The surface to be covered lies on a bacterial OB-fold domain-containing protein, where strands, loops and a stretch of helix present a mix of charged, polar and nonpolar side chains. The binder is a 116-residue nanobody.

Target sequence: MKSFVLCLLLPLLHYQQPAYTIGEVMRKARQLHSDSTTVQITGYIIKKVGETDYMFEDKTAEIRVDIDPKFMPQRPVSDKEAVVIKALVQYEVNKPITLKVNQPVVNQ

Starting binder: QLQLVESGGGLVQAGGSLRLSCTASGSTYLMGWFRQGPGKEREFVAVITSSTGRTYYVDSVKGRFTISRDNAKNTLYLQMNSLKSEDTAVYYCAAKTGANSIDWYWGKGTRVTVSS

A model of the two together, with the target as the first chain:
Amino acid sequence: MKSFVLCLLLPLLHYQQPAYTIGEVMRKARQLHSDSTTVQITGYIIKKVGETDYMFEDKTAEIRVDIDPKFMPQRPVSDKEAVVIKALVQYEVNKPITLKVNQPVVNQ
Amino acid sequence: QLQLVESGGGLVQAGGSLRLSCTASGSTYLMGWFRQGPGKEREFVAVITSSTGRTYYVDSVKGRFTISRDNAKNTLYLQMNSLKSEDTAVYYCAAKTGANSIDWYWGKGTRVTVSS
């Protein structure tokens, strides 16, 4: 009985981590970076600004994100279609906060 | 220091329309409207981005409210149609000045009262 209940709780907690907005990430950036937390954000890839760098926006802010080509979908990503990214927060004092994608980008 | 000045609030009957304006004293990259009803927390209403002009709305105002901006005048608008008593609130203009801005700049607010 006790072991069964514990096992059920662990998977539920693992799969229910809340999504972040870019604004929430920026407010918590030092902690998220320090903890190596992967954040999940729904938004739009709106502009390519480097070889692997893009601008990503949601309703709260706009942020630069590094996306290795291996994580991009095979179909081209339109700025008209929302995507879900999962990324590490890159924080350094006196520099802009950025994201580094560490899992495949998912079209919605 | 960025300054935001709202105007256009007032008393209007249910089913009526109002247009809010907000003039910014400087460059902005993200502008929007929030509102606060009596005894409630400030809630998001609408935002427009500077890069794409993409708009976002809270569900309760979709189809009734339209956000727009005139970049030449540094002015944000909210056209509010089919107003309901639940839209009664102080409406705040809000803005961010750069892509990595953390905090919103806020106007002083303009009161909208919707009567039956």

All structures here are predicted, and all effects on binding are computed from them rather than measured. Numbering runs sequentially along each chain, without an antibody scheme. Each candidate is built on and compared with the baseline, the best design so far, and only candidates that improve on it are carried forward.

We begin with Y56W/K96L/N100F, which is predicted to render the binder less sticky toward the target. All three side chains become more hydrophobic. Neither this candidate nor the starting design can be placed reliably on the target, so contacts cannot explain the loss.

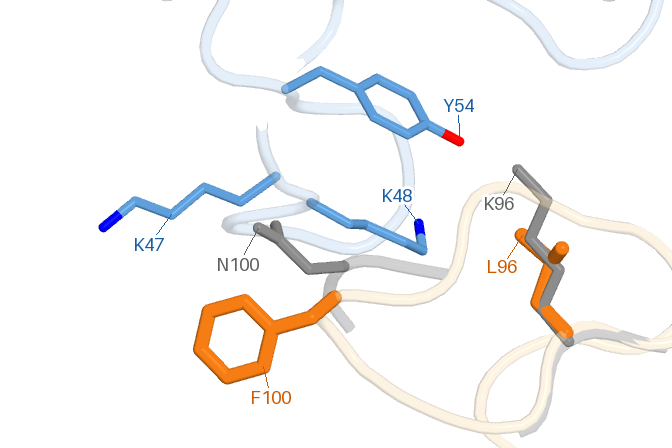
N100F and K96L near target Lys47, Lys48 and Tyr54, with the old binder laid onto the new pose (old side chains gray, new orange, target residues blue). The close-ups each come from a single predicted structure, whose polar contacts are dashed; the text counts only contacts that most of the models share.

For modelled binding, N100G is harmful. Glycine removes an amide side chain and frees the backbone, but the binder's placement remains uncertain.

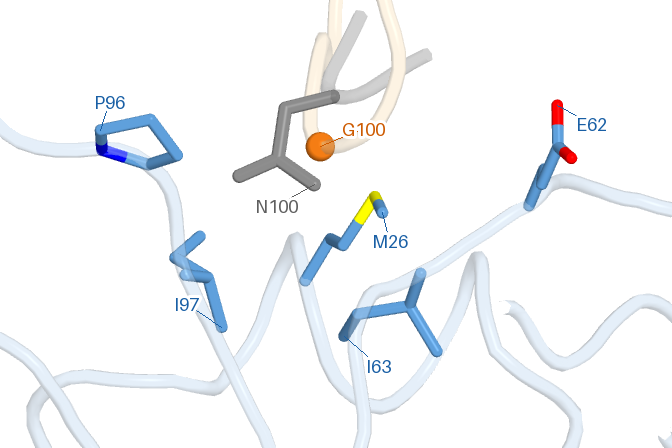
N100G with target Met26, Glu62 and Ile97.

The R54W/A99D/S101M variant is expected to associate less readily than the baseline. It loses a positive charge, gains a negative one and adds nonpolar bulk, with no dependable pose to interpret.

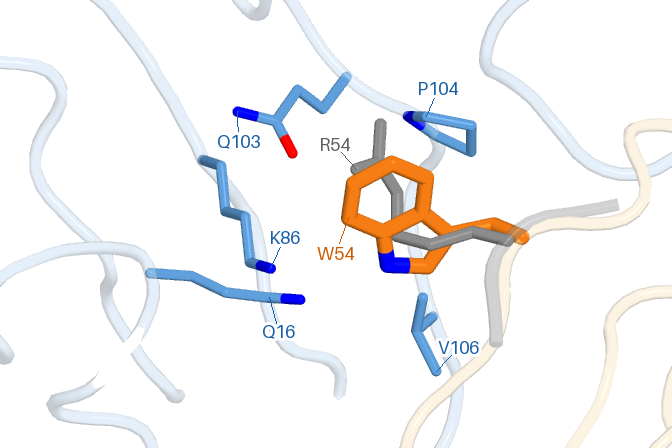
R54W near target Gln16, Lys86 and Pro104, with the old binder laid onto the new pose.

Judged against the baseline, N100D confers diminished predicted binding. Aspartate keeps asparagine's shape and adds a negative charge, but what that charge faces is unresolved.

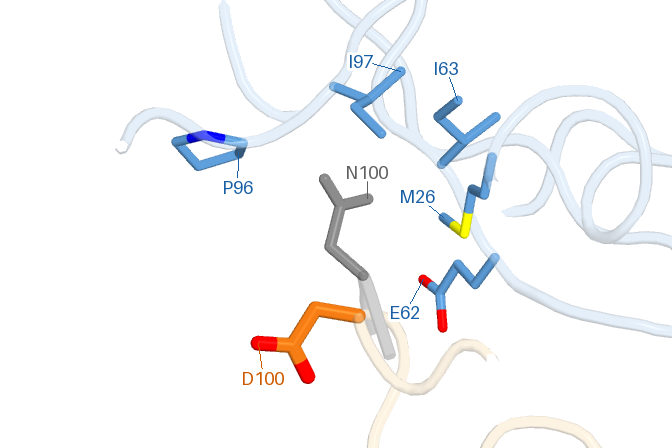
N100D with target Met26, Glu62 and Pro96.

Following R54W/A99V/S101W, the computed complex is less stable. The added hydrophobic surface yields no settled pose, and the starting design remains the baseline.

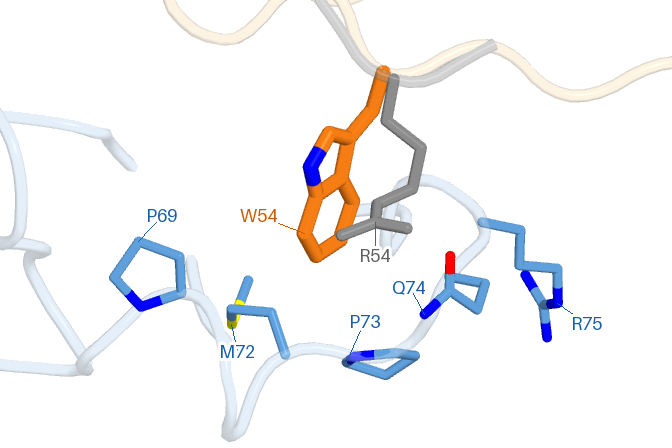
R54W near target Pro69, Met72 and Arg75, with the old binder laid onto the new pose.

T49S renders the binder stickier in the prediction. The complex now has a well-defined pose, in which binder Ser49 hydrogen-bonds to Glu57 on a target strand. Serine keeps threonine's hydroxyl and drops its methyl group, which may make the carboxylate easier to reach. T49S joins the baseline.

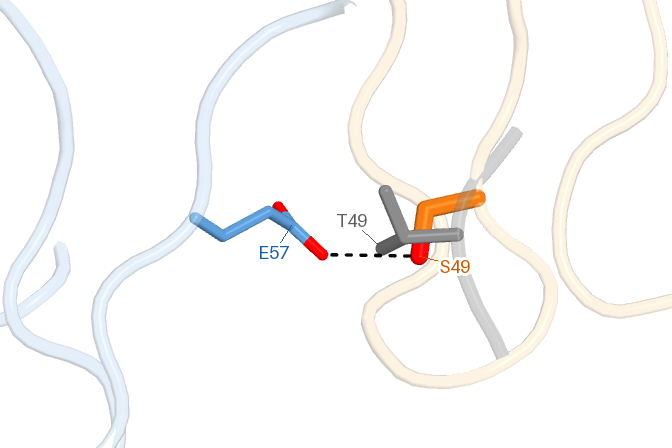
T49S with target Glu57.

For predicted binding, Y29N/N100G is beneficial. Binder Tyr29 rested on target Ala61 and hydrogen-bonded to Glu62, whereas the smaller Asn29 lies against Glu62. Binder Asn100 only grazed the target, but Gly100 forms a backbone-to-backbone hydrogen bond with that same glutamate. Binder Leu30 and Trp104 settle onto target Ala61 and Thr60, respectively, while binder Thr52 lets go of target Glu57.

Since N100G alone was unfavorable earlier, its effect may depend on an established pose, or the gain may come from Asn29. Both substitutions are kept.

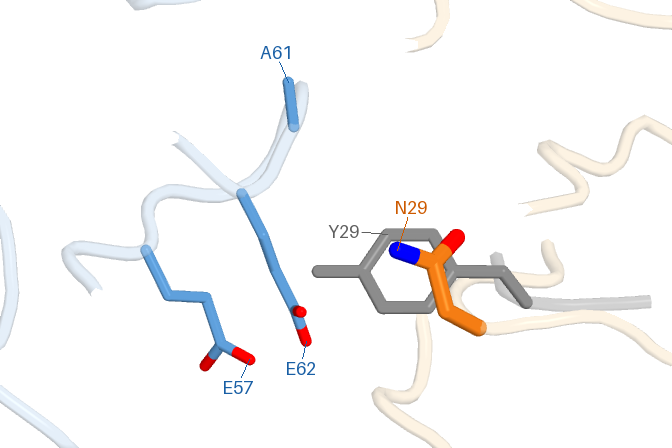
Y29N with target Glu57, Ala61 and Glu62.

The L30R/A99P/I102L variant is predicted to associate less readily than the baseline. Where binder Leu30 simply touched target Ala61, Arg30 adds a salt bridge to Glu62 and hydrogen bonds to the target backbone at Asp58, Lys59 and Ala61. Binder Pro99 reaches target Met55 as well as Glu62, and binder residue 102 shifts from target Ile97 to Met26.

Losses elsewhere may outweigh these gains: binder Phe44, Ser51 and Tyr56 give up contacts with target Lys59, Glu62 and Tyr44, respectively.

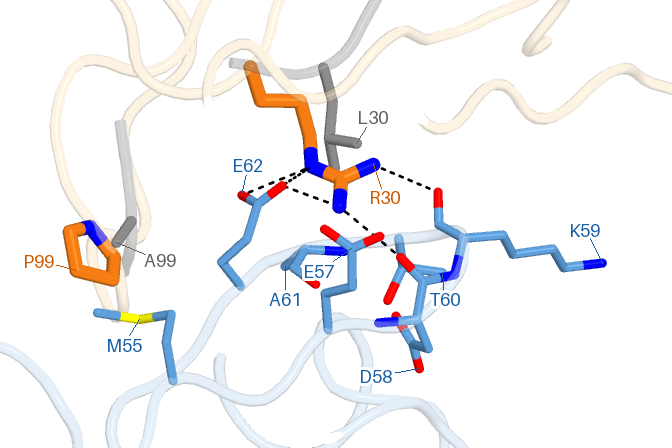
L30R and A99P with target Met55 and Glu57 through Glu62.

Against the baseline, R54N/I102L confers greatly diminished modelled binding. Binder Arg54 lay against target Tyr44 and hydrogen-bonded to the backbone of Asp79, while binder Ile102 touched target Ile97. The variant has no reliable pose. Asparagine may be too short to stand in for arginine, though I102L could share the blame.

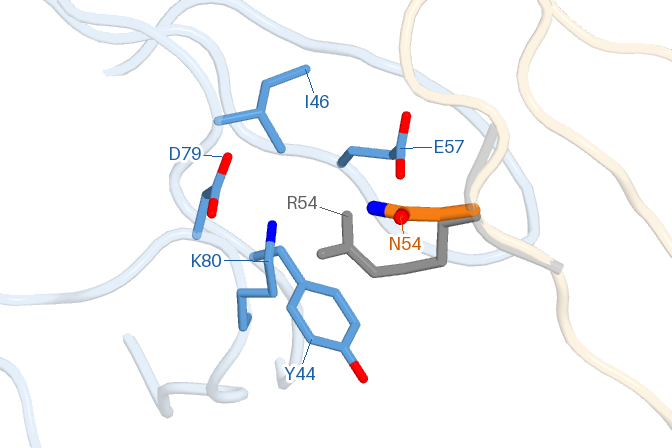
R54N near target Tyr44, Glu57 and Asp79, with the variant laid onto the earlier design's pose.

Following Y56W/A99P/S101N, the predicted complex is more stable. Binder Trp56 keeps tyrosine's packing against target Tyr44, Asp58 and Lys59, and trades a hydrogen bond with Glu57 for packing. Binder Pro99 adds contact with target Met55, while Asn101, like the serine before it, only brushes target Met26. Binder Thr52 regains its hydrogen bond to target Glu57, and binder Ile102 now leans on target Met26.

The broad indole plausibly covers this junction of strand and loop better, although its effect is not isolated. All three substitutions are kept.

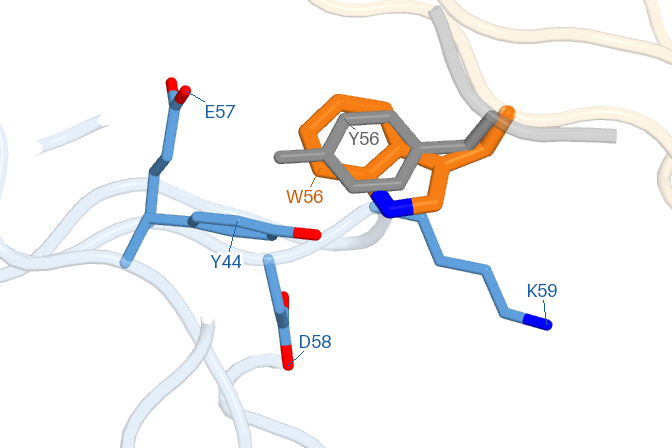
Y56W with target Tyr44, Glu57, Asp58 and Lys59.

L30R/W56Y/I102L is predicted to leave the binder far less sticky. Binder Arg30 again bonds to the target backbone and Glu62. However, binder Tyr56 lacks tryptophan's packing against target Tyr44 and Glu57, though it hydrogen-bonds to the latter, and binder Leu102 keeps target Met26 but loses Arg27. Binder Phe44, Lys96 and Trp104 also lose contacts with the target loop at Lys59 and Thr60, a loosening that may explain the drop.

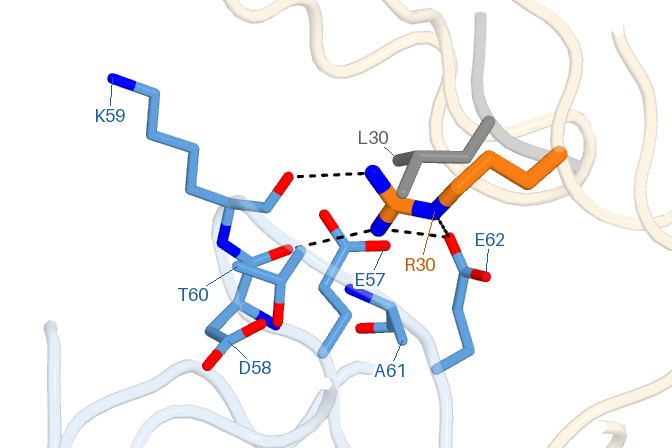
L30R with target Glu57 through Glu62.

For computed binding, L30I/S49F/T52V is harmful. Binder Phe49 spreads over target Glu57, Lys59, Ala61 and Glu62, but neither it nor Val52 has the hydroxyl that bonded to Glu57. Binder Ile30 keeps target Ala61 and loses Thr60, and binder Phe44, Trp56 and Trp104 also lose packing. New hydrogen bonds from binder Ser51 to target Glu57 and from binder Gly100 to target Ile97 apparently do not compensate.

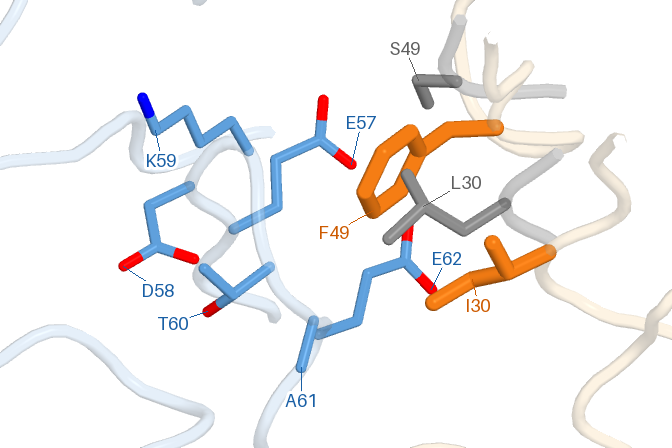
S49F and L30I with target Glu57 through Glu62.

The S49R/W56K/W104H variant is expected to associate far less readily than the baseline. It gives up the hydroxyl facing target Glu57 and the indoles on target Tyr44 and Thr60, and no trustworthy pose remains. Adding positive charge near acidic residues does not seem to make up for lost fit.

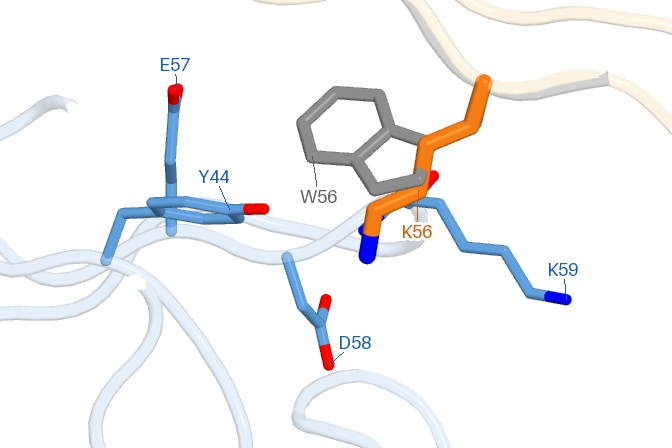
W56K near target Tyr44 and Glu57 through Lys59, with the variant laid onto the earlier design's pose.

Compared with the baseline, T52K/W56N/G100M confers much weaker predicted binding. Binder Thr52 had touched target Ile46 and bonded to Glu57, while binder Gly100 had paired with the target backbone at Glu62. Both become long side chains just as position 56 loses its ring. With the pose now uncertain, we cannot tell which matters most.

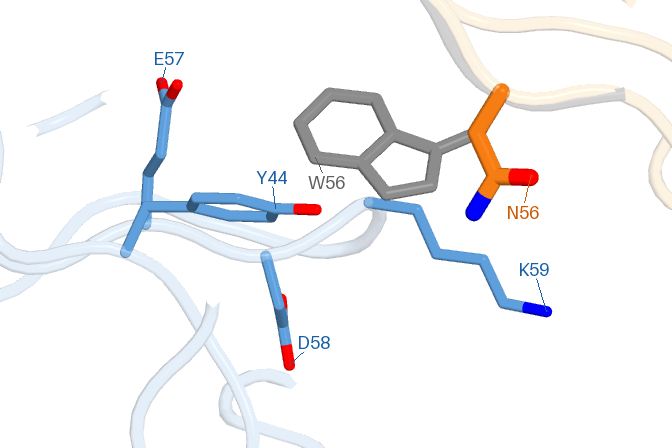
W56N near target Tyr44 and Glu57 through Lys59, with the variant laid onto the earlier design's pose.

Following P99Y, the modelled complex is less stable. Binder Tyr99 keeps proline's contacts with target Met55 and Glu62 and adds Arg64 and Pro96, so contacts do not explain the result. Proline may help by restraining the binder's loop.

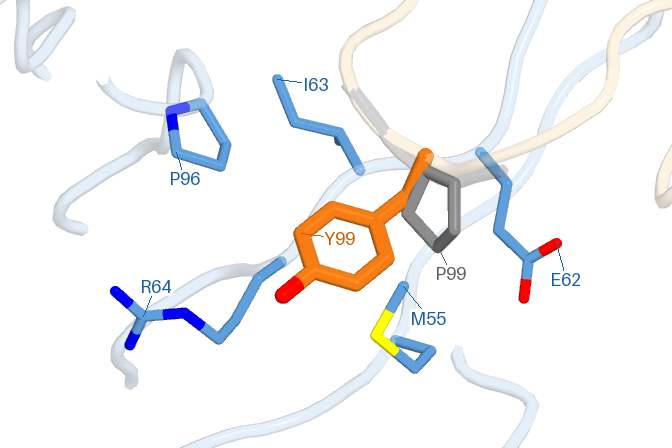
P99Y with target Met55, Glu62, Arg64 and Pro96.

V47E/W56I/W104D renders the binder far less sticky in the prediction. Binder Val47 and Trp104 had rested on target Lys59 and Thr60, and the variant can no longer be placed with confidence. The new carboxylates may be repelled by the target's nearby acids, and isoleucine offers less surface than binder Trp56 did.

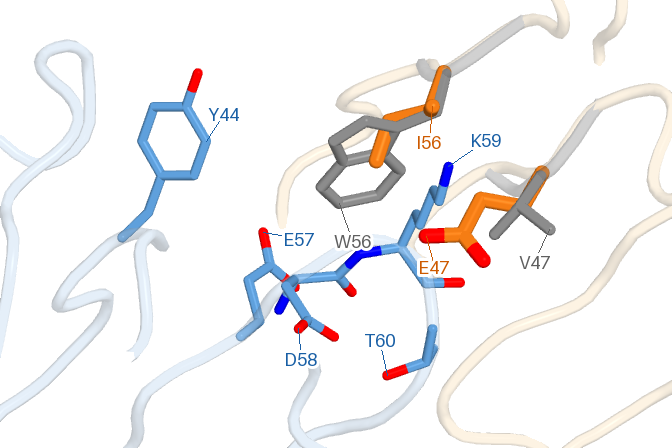
W56I and V47E near target Tyr44, Lys59 and Thr60, with the variant laid onto the earlier design's pose.

For predicted binding, L30R/S51R/W104R is beneficial. Where binder Leu30 offered only packing, Arg30 forms salt bridges with target Glu57 and Glu62 and hydrogen-bonds to the backbone of Asp58, Lys59 and Ala61. Binder Arg51 replaces serine's hydrogen bond to target Glu62 with a salt bridge, despite the like charge of target Lys47 nearby. Binder Arg104 loses tryptophan's contact with target Thr60 and finds no lasting partner. Binder Pro99 leaves target Met55 and gains a backbone hydrogen bond with Glu62.

L30R appeared in two losing candidates, both carrying Tyr56 and Leu102, so its value may depend on its company. All three substitutions are kept.

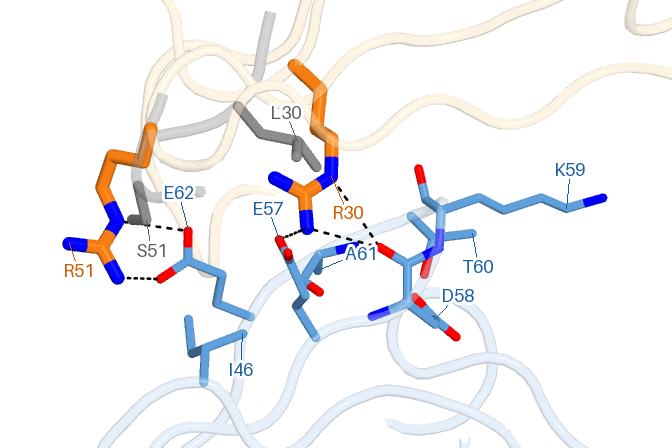
L30R and S51R with target Ile46 and Glu57 through Glu62.

This candidate is the best overall, with a confidently modelled interface and far better predicted binding than the start. It carries Y29N/L30R/T49S/S51R/Y56W/A99P/N100G/S101N/W104R.

Final binder: QLQLVESGGGLVQAGGSLRLSCTASGSTNRMGWFRQGPGKEREFVAVISSRTGRTWYVDSVKGRFTISRDNAKNTLYLQMNSLKSEDTAVYYCAAKTGPGNIDRYWGKGTRVTVSS

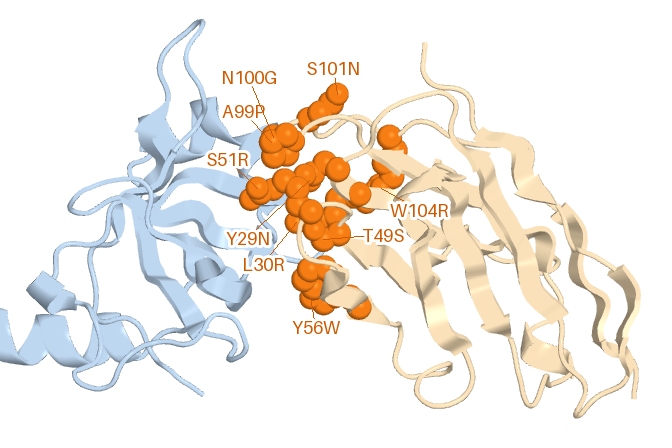
The final complex, with the target pale blue, the binder pale orange and side chains that differ from the start as orange spheres.

The predictions favor a binder organized around target Glu57 and Glu62. Binder arginines at 30, 51 and 54 supply salt bridges, with Arg30 and Arg54 also reaching the target backbone. Small polar side chains supply hydrogen bonds: binder Ser49 and Thr52 to target Glu57, and binder Asn29 to target Glu62. Of the favorable substitutions, only T49S is tested alone.

Around this polar center, the predictions favor a broad aromatic at binder 56 over target Tyr44, nonpolar Phe44 and Val47 against target Lys59, and binder Ile102 on the target helix. Binder Lys96 and Pro99 bond to the target backbone. Avoid tyrosine at binder 99 and, on the weaker evidence of combined substitutions, nonaromatic residues at 56, bulk at 49, loss of the hydroxyl at 52, a short side chain at 54, leucine at 102 and new acids at 47 and 104.